The target was a putative restriction endonuclease domain-containing protein from Myxococcota.

Target sequence: MEEAARRPFTVDEVYRMLEVGILHEDEHVELLDGELVVVSPQGPTHSSLAVVIRRLLERAYGEGFHVRDHSPFLVSQRSLPEPDVSVIRGEPQAYLAEHPTAGDAVLVVEVAITSRPLDRRKARFYAEAGVPMYWLVDVPRRQVEVRTRPQGGTYALTTIVDEDEALALPERGVKVPVAAVLGA

Starting minibinder sequence: SIAEELKRAAKKFEATGDEKYDEEMKELLEDLSDEEAIEQLRELVKNNDFSFDTKFEFYAIALYIIDR

Co-folded model of the target and the binder:
């Protein structure tokens, strides 16, 4: 059985579909390289850790940044992922008309309870946008994969930071213990 | 009714992948205003349990209607 190629969508088309109501806001979707991807409901561990991490990063970054959870980040007209946590330059009021995009984010975090292939796929979009640092919080392994040095659609450096260690932050001198990111 | 015919065409599209049912859906919606055609598609999605692949086609038809 031959598989037909799917029509890619743009960010503008997604918002037109929402506006006319064929795509409902309760259908939690991300747009990834023109493909609509359904986001499954998240369990209590994932939801709680996203809040824990948001609070940790808010305290660590302070003035000059704000930290978002489950909020869209504009990579391109074909990609509007929704990172679990993002550290964004400036005040939230600066983004009332437009989503944050390239240059606005210093750190993006994804929390992985079960699946890592999709999270690694999403890393490519953040690299494409030039986000300086990406964390994949690997809950089952109790470690964080840290990706840096974005070069187009890839990160040139990957480092594993274990539960007994601490995470460096872009543009800040303090470190965040991995144990705290995992909820300790 | 248009709703019943649309549902039948949509279910046949889901079962077969045959583009003739996609064209049938577009023909059923052709003489409706954009607003009425979108409402028919919304009701189709709301009242039935179509796969995401099939709903993907409904999204494409909605954009076709908006741009006509």
């Amino acid at each position: 059985m031959e598989e037909a190629a799917r029509r890619p969508f743009t960010v503008d088309e997604v918002y037109r579909m929402l506006e006319v109501g064929i795509l409902h806001e309760d259908e939690h979707v991300e747009l990834l390289d023109g493909e609509l991807v359904v986001v499954s409901p998240q369990g209590p561990t994932h939801s709680s850790l996203a809040v824990v991490i948001r609070r940790l990063l808010e305290r660590a970054y302070g003035e000059g940044f704000h930290v978002r959870d489950h909020s869209p980040f504009l990579v391109s007209q074909r990609s509007l992922p929704e990172p679990d946590v993002s550290v964004i330059r400036g005040e939230p009021q600066a983004y009332l008309a437009e989503h944050p995009t390239a240059g606005d984010a210093v750190l993006v975090v994804e929390v992985a309870i079960t699946s890592r292939p999709l999270d690694r796929r999403k890393a490519r979009f953040y690299a494409e946008a030039g986000v300086p640092m990406y964390w994949l919080v690997d809950v089952p392994r109790r470690q964080v994969e840290v990706r840096t040095r974005p070069q187009g659609g890839t990160y040139a450096l990957t480092t594993i930071v274990d539960e007994d260690e601490a995470l460096a932050l872009p543009e800040r001198g303090v470190k965040v213990p991995v144990a705290a990111v995992l909820g300790a | 009714s248009i709703a019943e015919e649309l549902k039948r065409a949509a279910k046949k599209f889901e079962a077969t992948g045959d583009e003739k049912y996609d064209e049938e859906m577009k023909e059923l919606l052709e003489d409706l205003s954009d607003e009425e055609a979108i409402e028919q598609l919304r009701e189709l999605v709301k009242n039935n349990d179509f796969s995401f692949d099939t709903k993907f086609e409904f999204y494409a038809i909605a954009l076709y209607i908006i741009d006509r």

All structures and binding outcomes described here were predicted by computer, not measured.

## Ile66Met

The first variant replaced Ile66, in the binder's fourth helix, with methionine, and was predicted to strengthen binding. Isoleucine had rested against Val20 in a target helix, and methionine kept that partner. Its longer, unbranched side chain may have settled more comfortably there, and methionine generally suits a helix well. Elsewhere, the binder's Val45 gained a contact with the target's Ile22. This variant became the baseline.

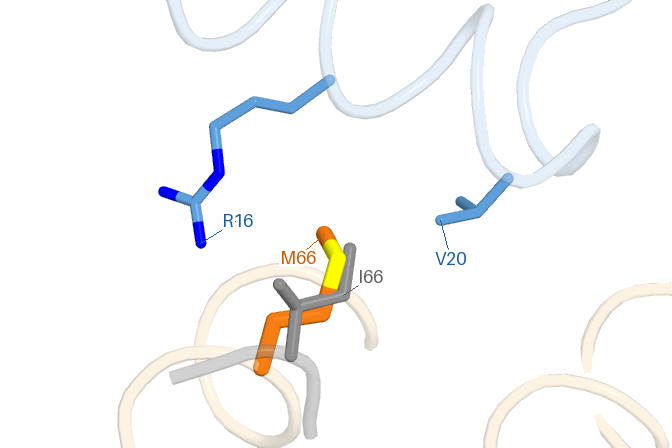
Ile66Met beside the target's Arg16 and Val20, with the old side chain in gray, the new one in orange and target residues in blue. Each close-up shows one of several predicted models, with close polar atoms joined by dashes; the description keeps to bonds found in a majority of the models.

## Phe52Leu and Phe56Leu

Making Phe52Leu and Phe56Leu together, both in the fourth helix, gave a better predicted binder. Leu52 touched the target's Val38, as the phenylalanine had in the baseline. Leu56 kept its predecessor's contacts with the target's Arg6 and Leu36 and added Phe9, while the binder's Leu41 came up against the target's Ile22.

Smaller hydrophobic side chains may have let the helix seat more closely, but this variant alone could not show which mutation helped. Both were carried forward.

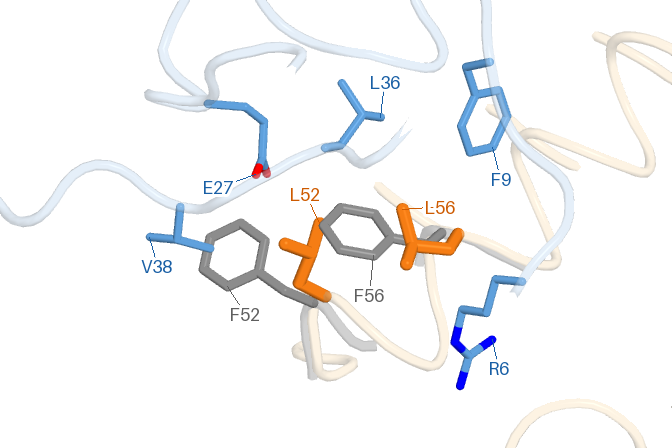
Phe52Leu and Phe56Leu with the target's Arg6, Phe9, Glu27, Leu36 and Val38.

## Asp53Glu

Asp53Glu, which lengthened an acidic side chain in the fourth helix, left predicted binding about the same. A hydrogen bond to the target's Arg6 involving the backbone gave way to a salt bridge with that same arginine. Meanwhile, the binder's Leu56 lost touch with the target's Phe9. The gain and loss may have offset each other, or the charge pair may simply have been worth little in competition with water. Asp53 stayed.

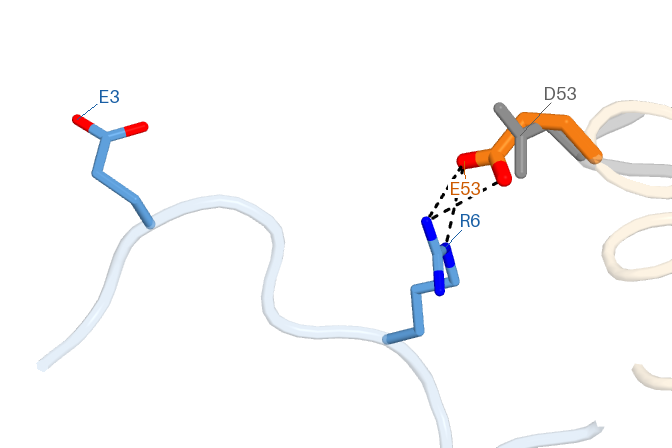
Asp53Glu near the target's Glu3 and Arg6.

## Leu52Val and Tyr59Phe

The variant combining Leu52Val and Tyr59Phe underperformed the baseline in silico by a wide margin. Val52 still reached the target's Val38. Tyr59, midway along the same helix, had nestled among the target's Phe9, Met17, Ile22, Leu23 and Leu36; phenylalanine kept all of these except Leu36. The binder's Leu56 also slipped away from Phe9.

Both mutations trimmed a side chain, removing a carbon at 52 and the hydroxyl at 59, and valine is also less comfortable in a helix than leucine. Looser packing was a plausible cause, though the blame could not be divided between them. Neither was kept.

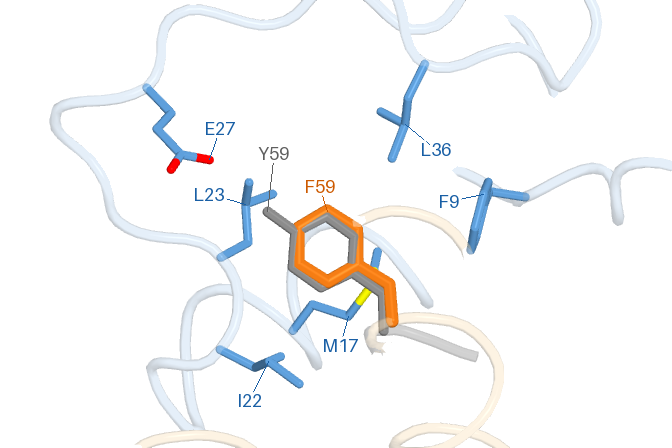
Tyr59Phe among the target's Phe9, Met17, Ile22, Leu23, Glu27 and Leu36.

## Ala60Tyr

With Ala60Tyr, again in the fourth helix, the design performed much like the baseline in silico. Alanine had only grazed the target's Arg7 and Phe9. Tyrosine lay against both, reached Arg6 as well, and formed a hydrogen bond to the backbone of Arg7. The binder's Leu41, however, lost its contact with the target's Ile22. There was evidently room for a large ring here, but the added contacts brought no net benefit, and the baseline kept its alanine.

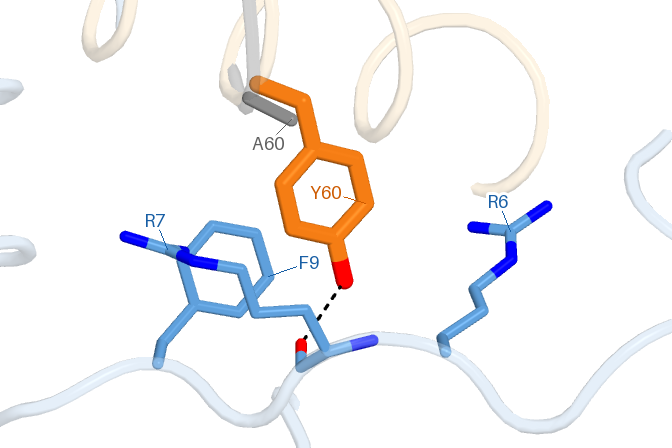
Ala60Tyr alongside the target's Arg6, Arg7 and Phe9.

## Phe58Tyr

Phe58Tyr added a hydroxyl to another ring in the fourth helix and was predicted to weaken binding. Both old and new side chains merely brushed the target's Ile22, so direct contacts explained little. The visible change was in the binder's third helix, where Leu41 and Val45 both lost their hold on Ile22. The polar group may have disturbed how the binder's helices packed around that target residue. The mutation was dropped.

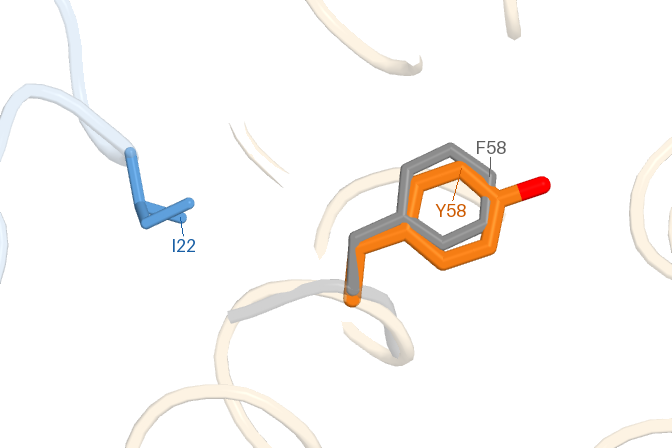
Phe58Tyr next to the target's Ile22.

## Lys55His

A poorer predicted binder resulted from Lys55His. The lysine had extended from the fourth helix to form a salt bridge with Glu27 in a target loop. Histidine, shorter and mostly uncharged at neutral pH, found no lasting partner on the target. Around the target's Ile22, the binder gained a contact from Arg42 and lost one from Leu41. The missing salt bridge was the likeliest cause of the decline, and Lys55 was retained.

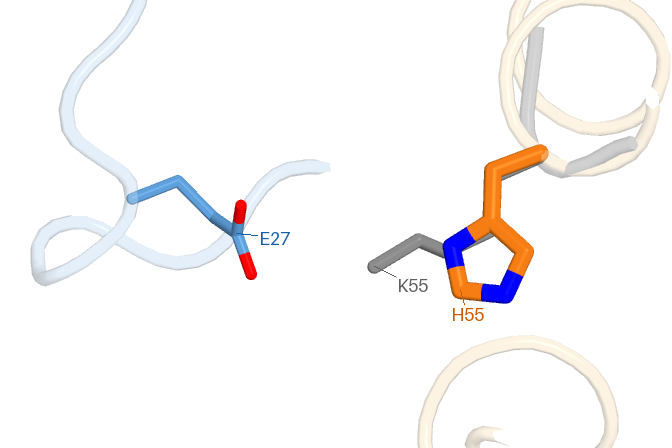
Lys55His and the target's Glu27.

## Leu52Pro

Putting proline in place of Leu52 was predicted to weaken binding. Leucine had leaned on Val38 in a target strand, whereas proline made no consistent contact with the target. The binder's Leu41 and Leu56 also came away from the target's Ile22 and Phe9, respectively, and a new hydrogen bond from its Tyr59 to the target's Glu27 did not make up the difference. Proline probably lacked the reach needed here, and its rigid backbone may have shifted the start of the fourth helix. The baseline was unchanged.

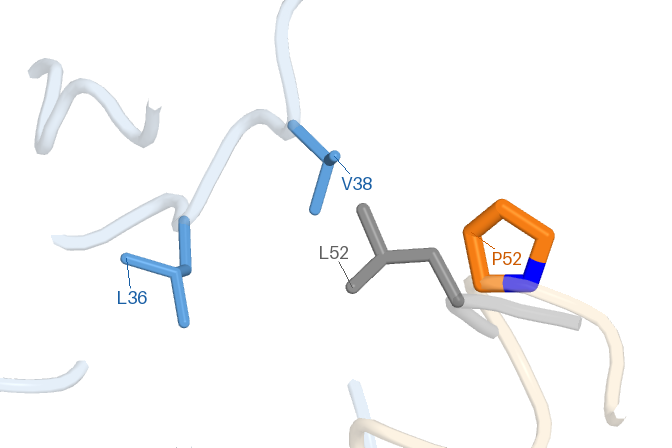
Leu52Pro opposite the target's Leu36 and Val38.

## Leu52Phe

Leu52Phe, which restored the starting residue while keeping Leu56, outperformed the baseline in silico. Where leucine had reached only the target's Val38, the ring spread across Val29, Leu36 and Val38, a hydrophobic surface formed by the target's strands. That broader coverage probably explained the gain. The binder's Leu41 again lost the target's Ile22, suggesting that this contact was dispensable.

The result also clarified the earlier double mutation. With phenylalanine back at 52 and the design better still, the benefit of that pair could be traced to Phe56Leu. The new baseline carried Phe52, Leu56 and Met66.

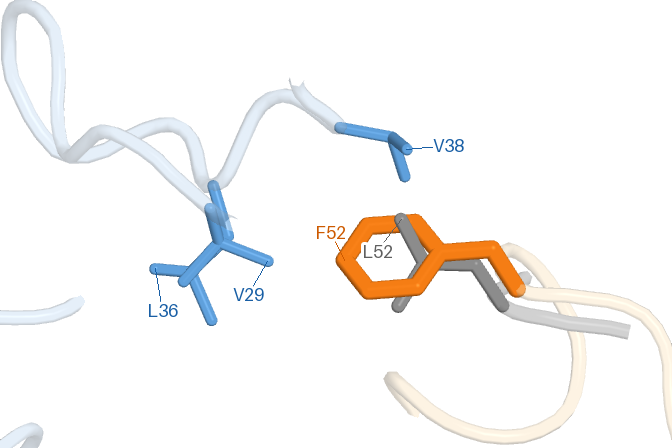
Leu52Phe with the target's Val29, Leu36 and Val38.

## Glu19Ile and Phe58Leu

Pairing Glu19Ile in the second helix with Phe58Leu in the fourth made no clear difference to predicted binding. The binder's Glu19 had sat close to the target's Glu2, and isoleucine removed that meeting of like charges without adding a stable contact. Leu58 gave up the ring's faint touch on the target's Ile22, and the binder's Asp53 picked up a salt bridge with the target's Arg6. Either both mutations mattered little or their effects cancelled. Neither was adopted.

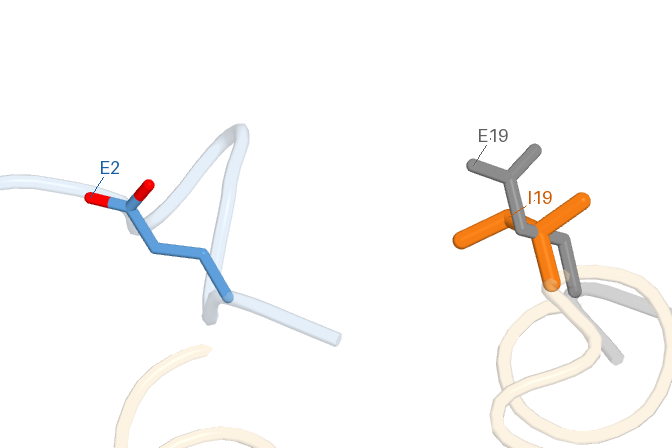
Glu19Ile near the target's Glu2.

## Phe52Ile

Phe52Ile underperformed in silico. Isoleucine held on to the target's Val38 but lost Val29 and Leu36, leaving the same narrow footprint that leucine and valine had shown. Being hydrophobic was apparently not enough at this position, where a broad, flat ring could cover more of the target's strands. Phe52 remained in place.

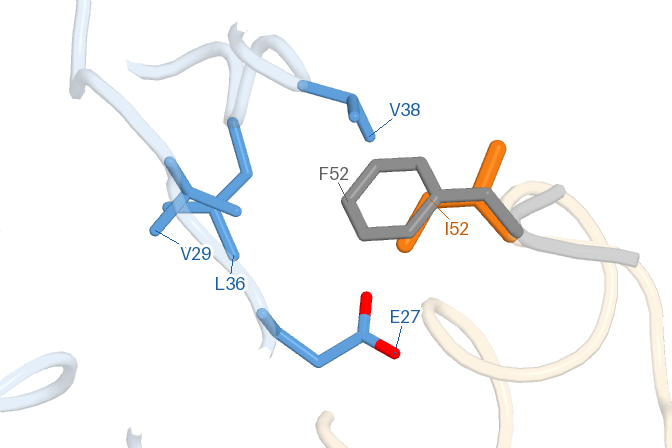
Phe52Ile with the target's Glu27, Val29, Leu36 and Val38.

## Glu19Gln

The Glu19Gln variant was neither a better nor a poorer predicted binder. Glutamine kept roughly the shape of the second-helix glutamate while removing its negative charge near the target's Glu2, and it formed no persistent contact of its own. This cleaner test suggested that the apparent repulsion cost little, perhaps because Glu2 lay in a loop near the target's N-terminus and could move aside. The baseline kept Glu19.

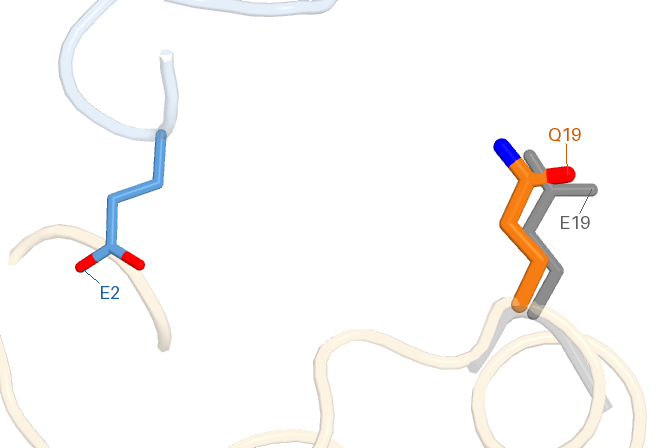
Glu19Gln and the target's Glu2.

## Arg42Asn

Predicted binding held about steady with Arg42Asn, in the third helix. Arginine had donated a hydrogen bond to the backbone of the target's Val20 and lain against Gly21. Asparagine gave up the Gly21 contact but bonded to the backbone of both Val20 and Ile22. A neutral donor thus seemed to serve as well as a charged one where this target helix ran into a loop. With nothing gained, Arg42 stayed.

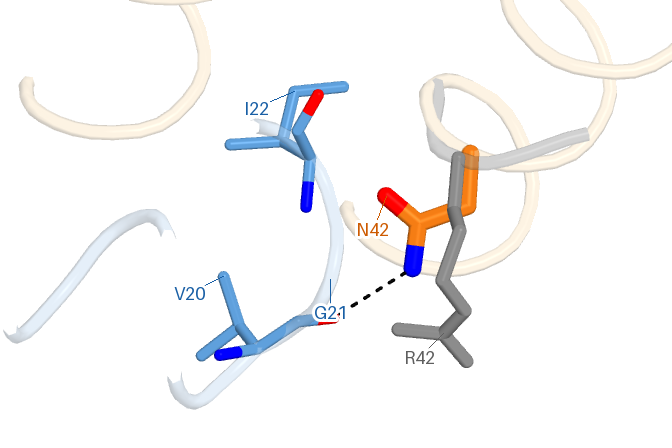
Arg42Asn beside the target's Val20, Gly21 and Ile22.

## Asp67Trp

Swapping Asp67, near the end of the fourth helix, for tryptophan produced a poorer predicted binder. Aspartate had formed a salt bridge with Arg16 on the target's helix, while tryptophan only skimmed the target's Glu13. The binder's Met66 gained a contact with Arg16, but this did not rescue the variant. A bulky, uncharged ring was probably a poor substitute for a charge partner at this polar spot, and the mutation was discarded.

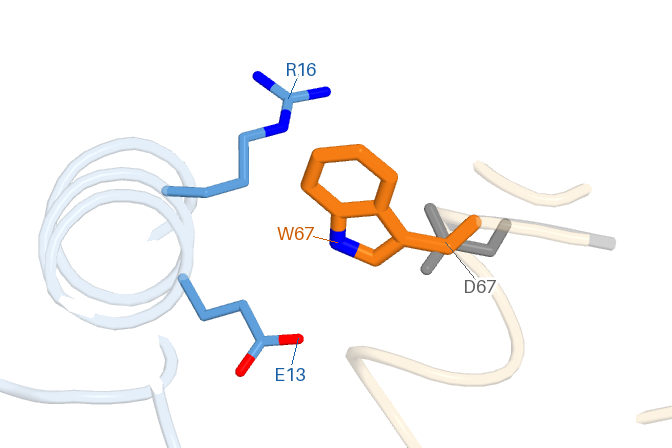
Asp67Trp near the target's Glu13 and Arg16.

## Leu63Tyr

Leu63Tyr was predicted to weaken binding sharply. Leucine had fitted against the target's Phe9, Glu13 and Met17 from its place in the fourth helix. Tyrosine kept Glu13 and reached Arg7, but lost the hydrophobic partners Phe9 and Met17.

The disruption spread: the binder's Val45 left the target's Ile22, its Met66 left Val20, and its Asp67 lost the salt bridge to Arg16. The only gain elsewhere was between the binder's Ile38 and the target's Ile22. The larger ring probably could not fit the leucine's space and pushed the helix out of position. Leu63 was kept.

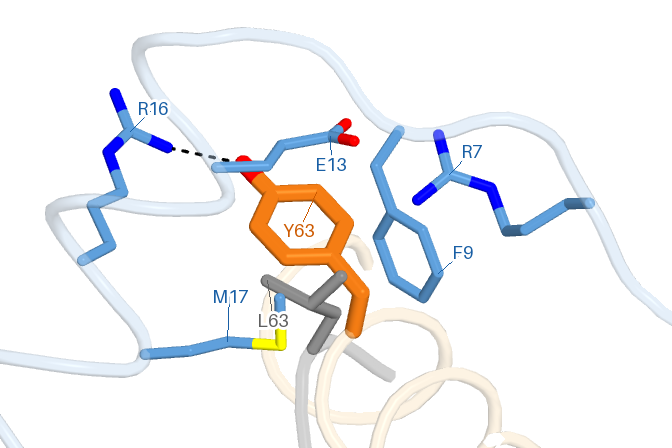
Leu63Tyr with the target's Arg7, Phe9, Glu13, Arg16 and Met17.

## What this target wants

The best design overall was the baseline established by Leu52Phe. It differed from the start only by Phe56Leu and Ile66Met, yet it was a far better predicted binder, with a confidently modelled interface.

Final sequence: SIAEELKRAAKKFEATGDEKYDEEMKELLEDLSDEEAIEQLRELVKNNDFSFDTKLEFYAIALYIMDR

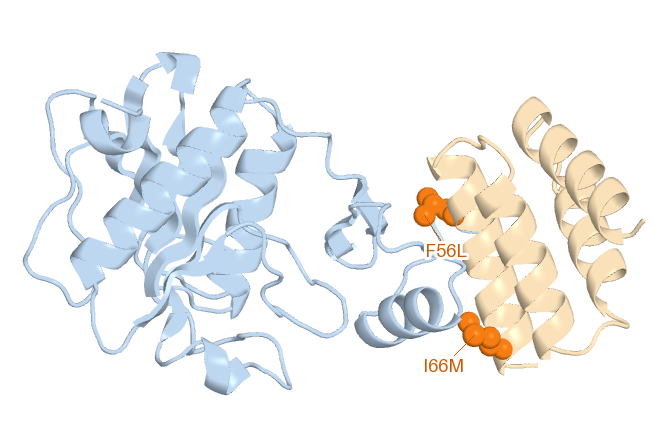
The final complex, with the target in pale blue, the binder in pale orange and the side chains that differ from the start as orange spheres.

The predictions favored a hydrophobic face on the binder's fourth helix, with each side chain sized to its site. Position 52 did best as phenylalanine, spanning the target's Val29, Leu36 and Val38, while 56 did better as leucine, against Phe9 and Leu36. Leu63 suited the space by the target's Phe9 and Met17, and Met66 suited Val20. Tyr59 occupied the middle of the patch, although it was never mutated on its own. The binder's Ile38, Val45 and Ala62 completed the packing on the target's Val20 and Ile22.

Around this core, the predictions favored a positive Lys55 facing the target's Glu27 and a negative Asp67 facing its Arg16. At binder position 42, either arginine or asparagine could bond to the target's backbone. Removing the charge at 19, lengthening the acid at 53 or adding a ring at 60 offered no clear advantage. The changes to avoid, by these predictions, were tyrosine at 63 or 58, smaller side chains or proline at 52, the combination of Val52 and Phe59, and replacements that broke the salt bridges at 55 or 67.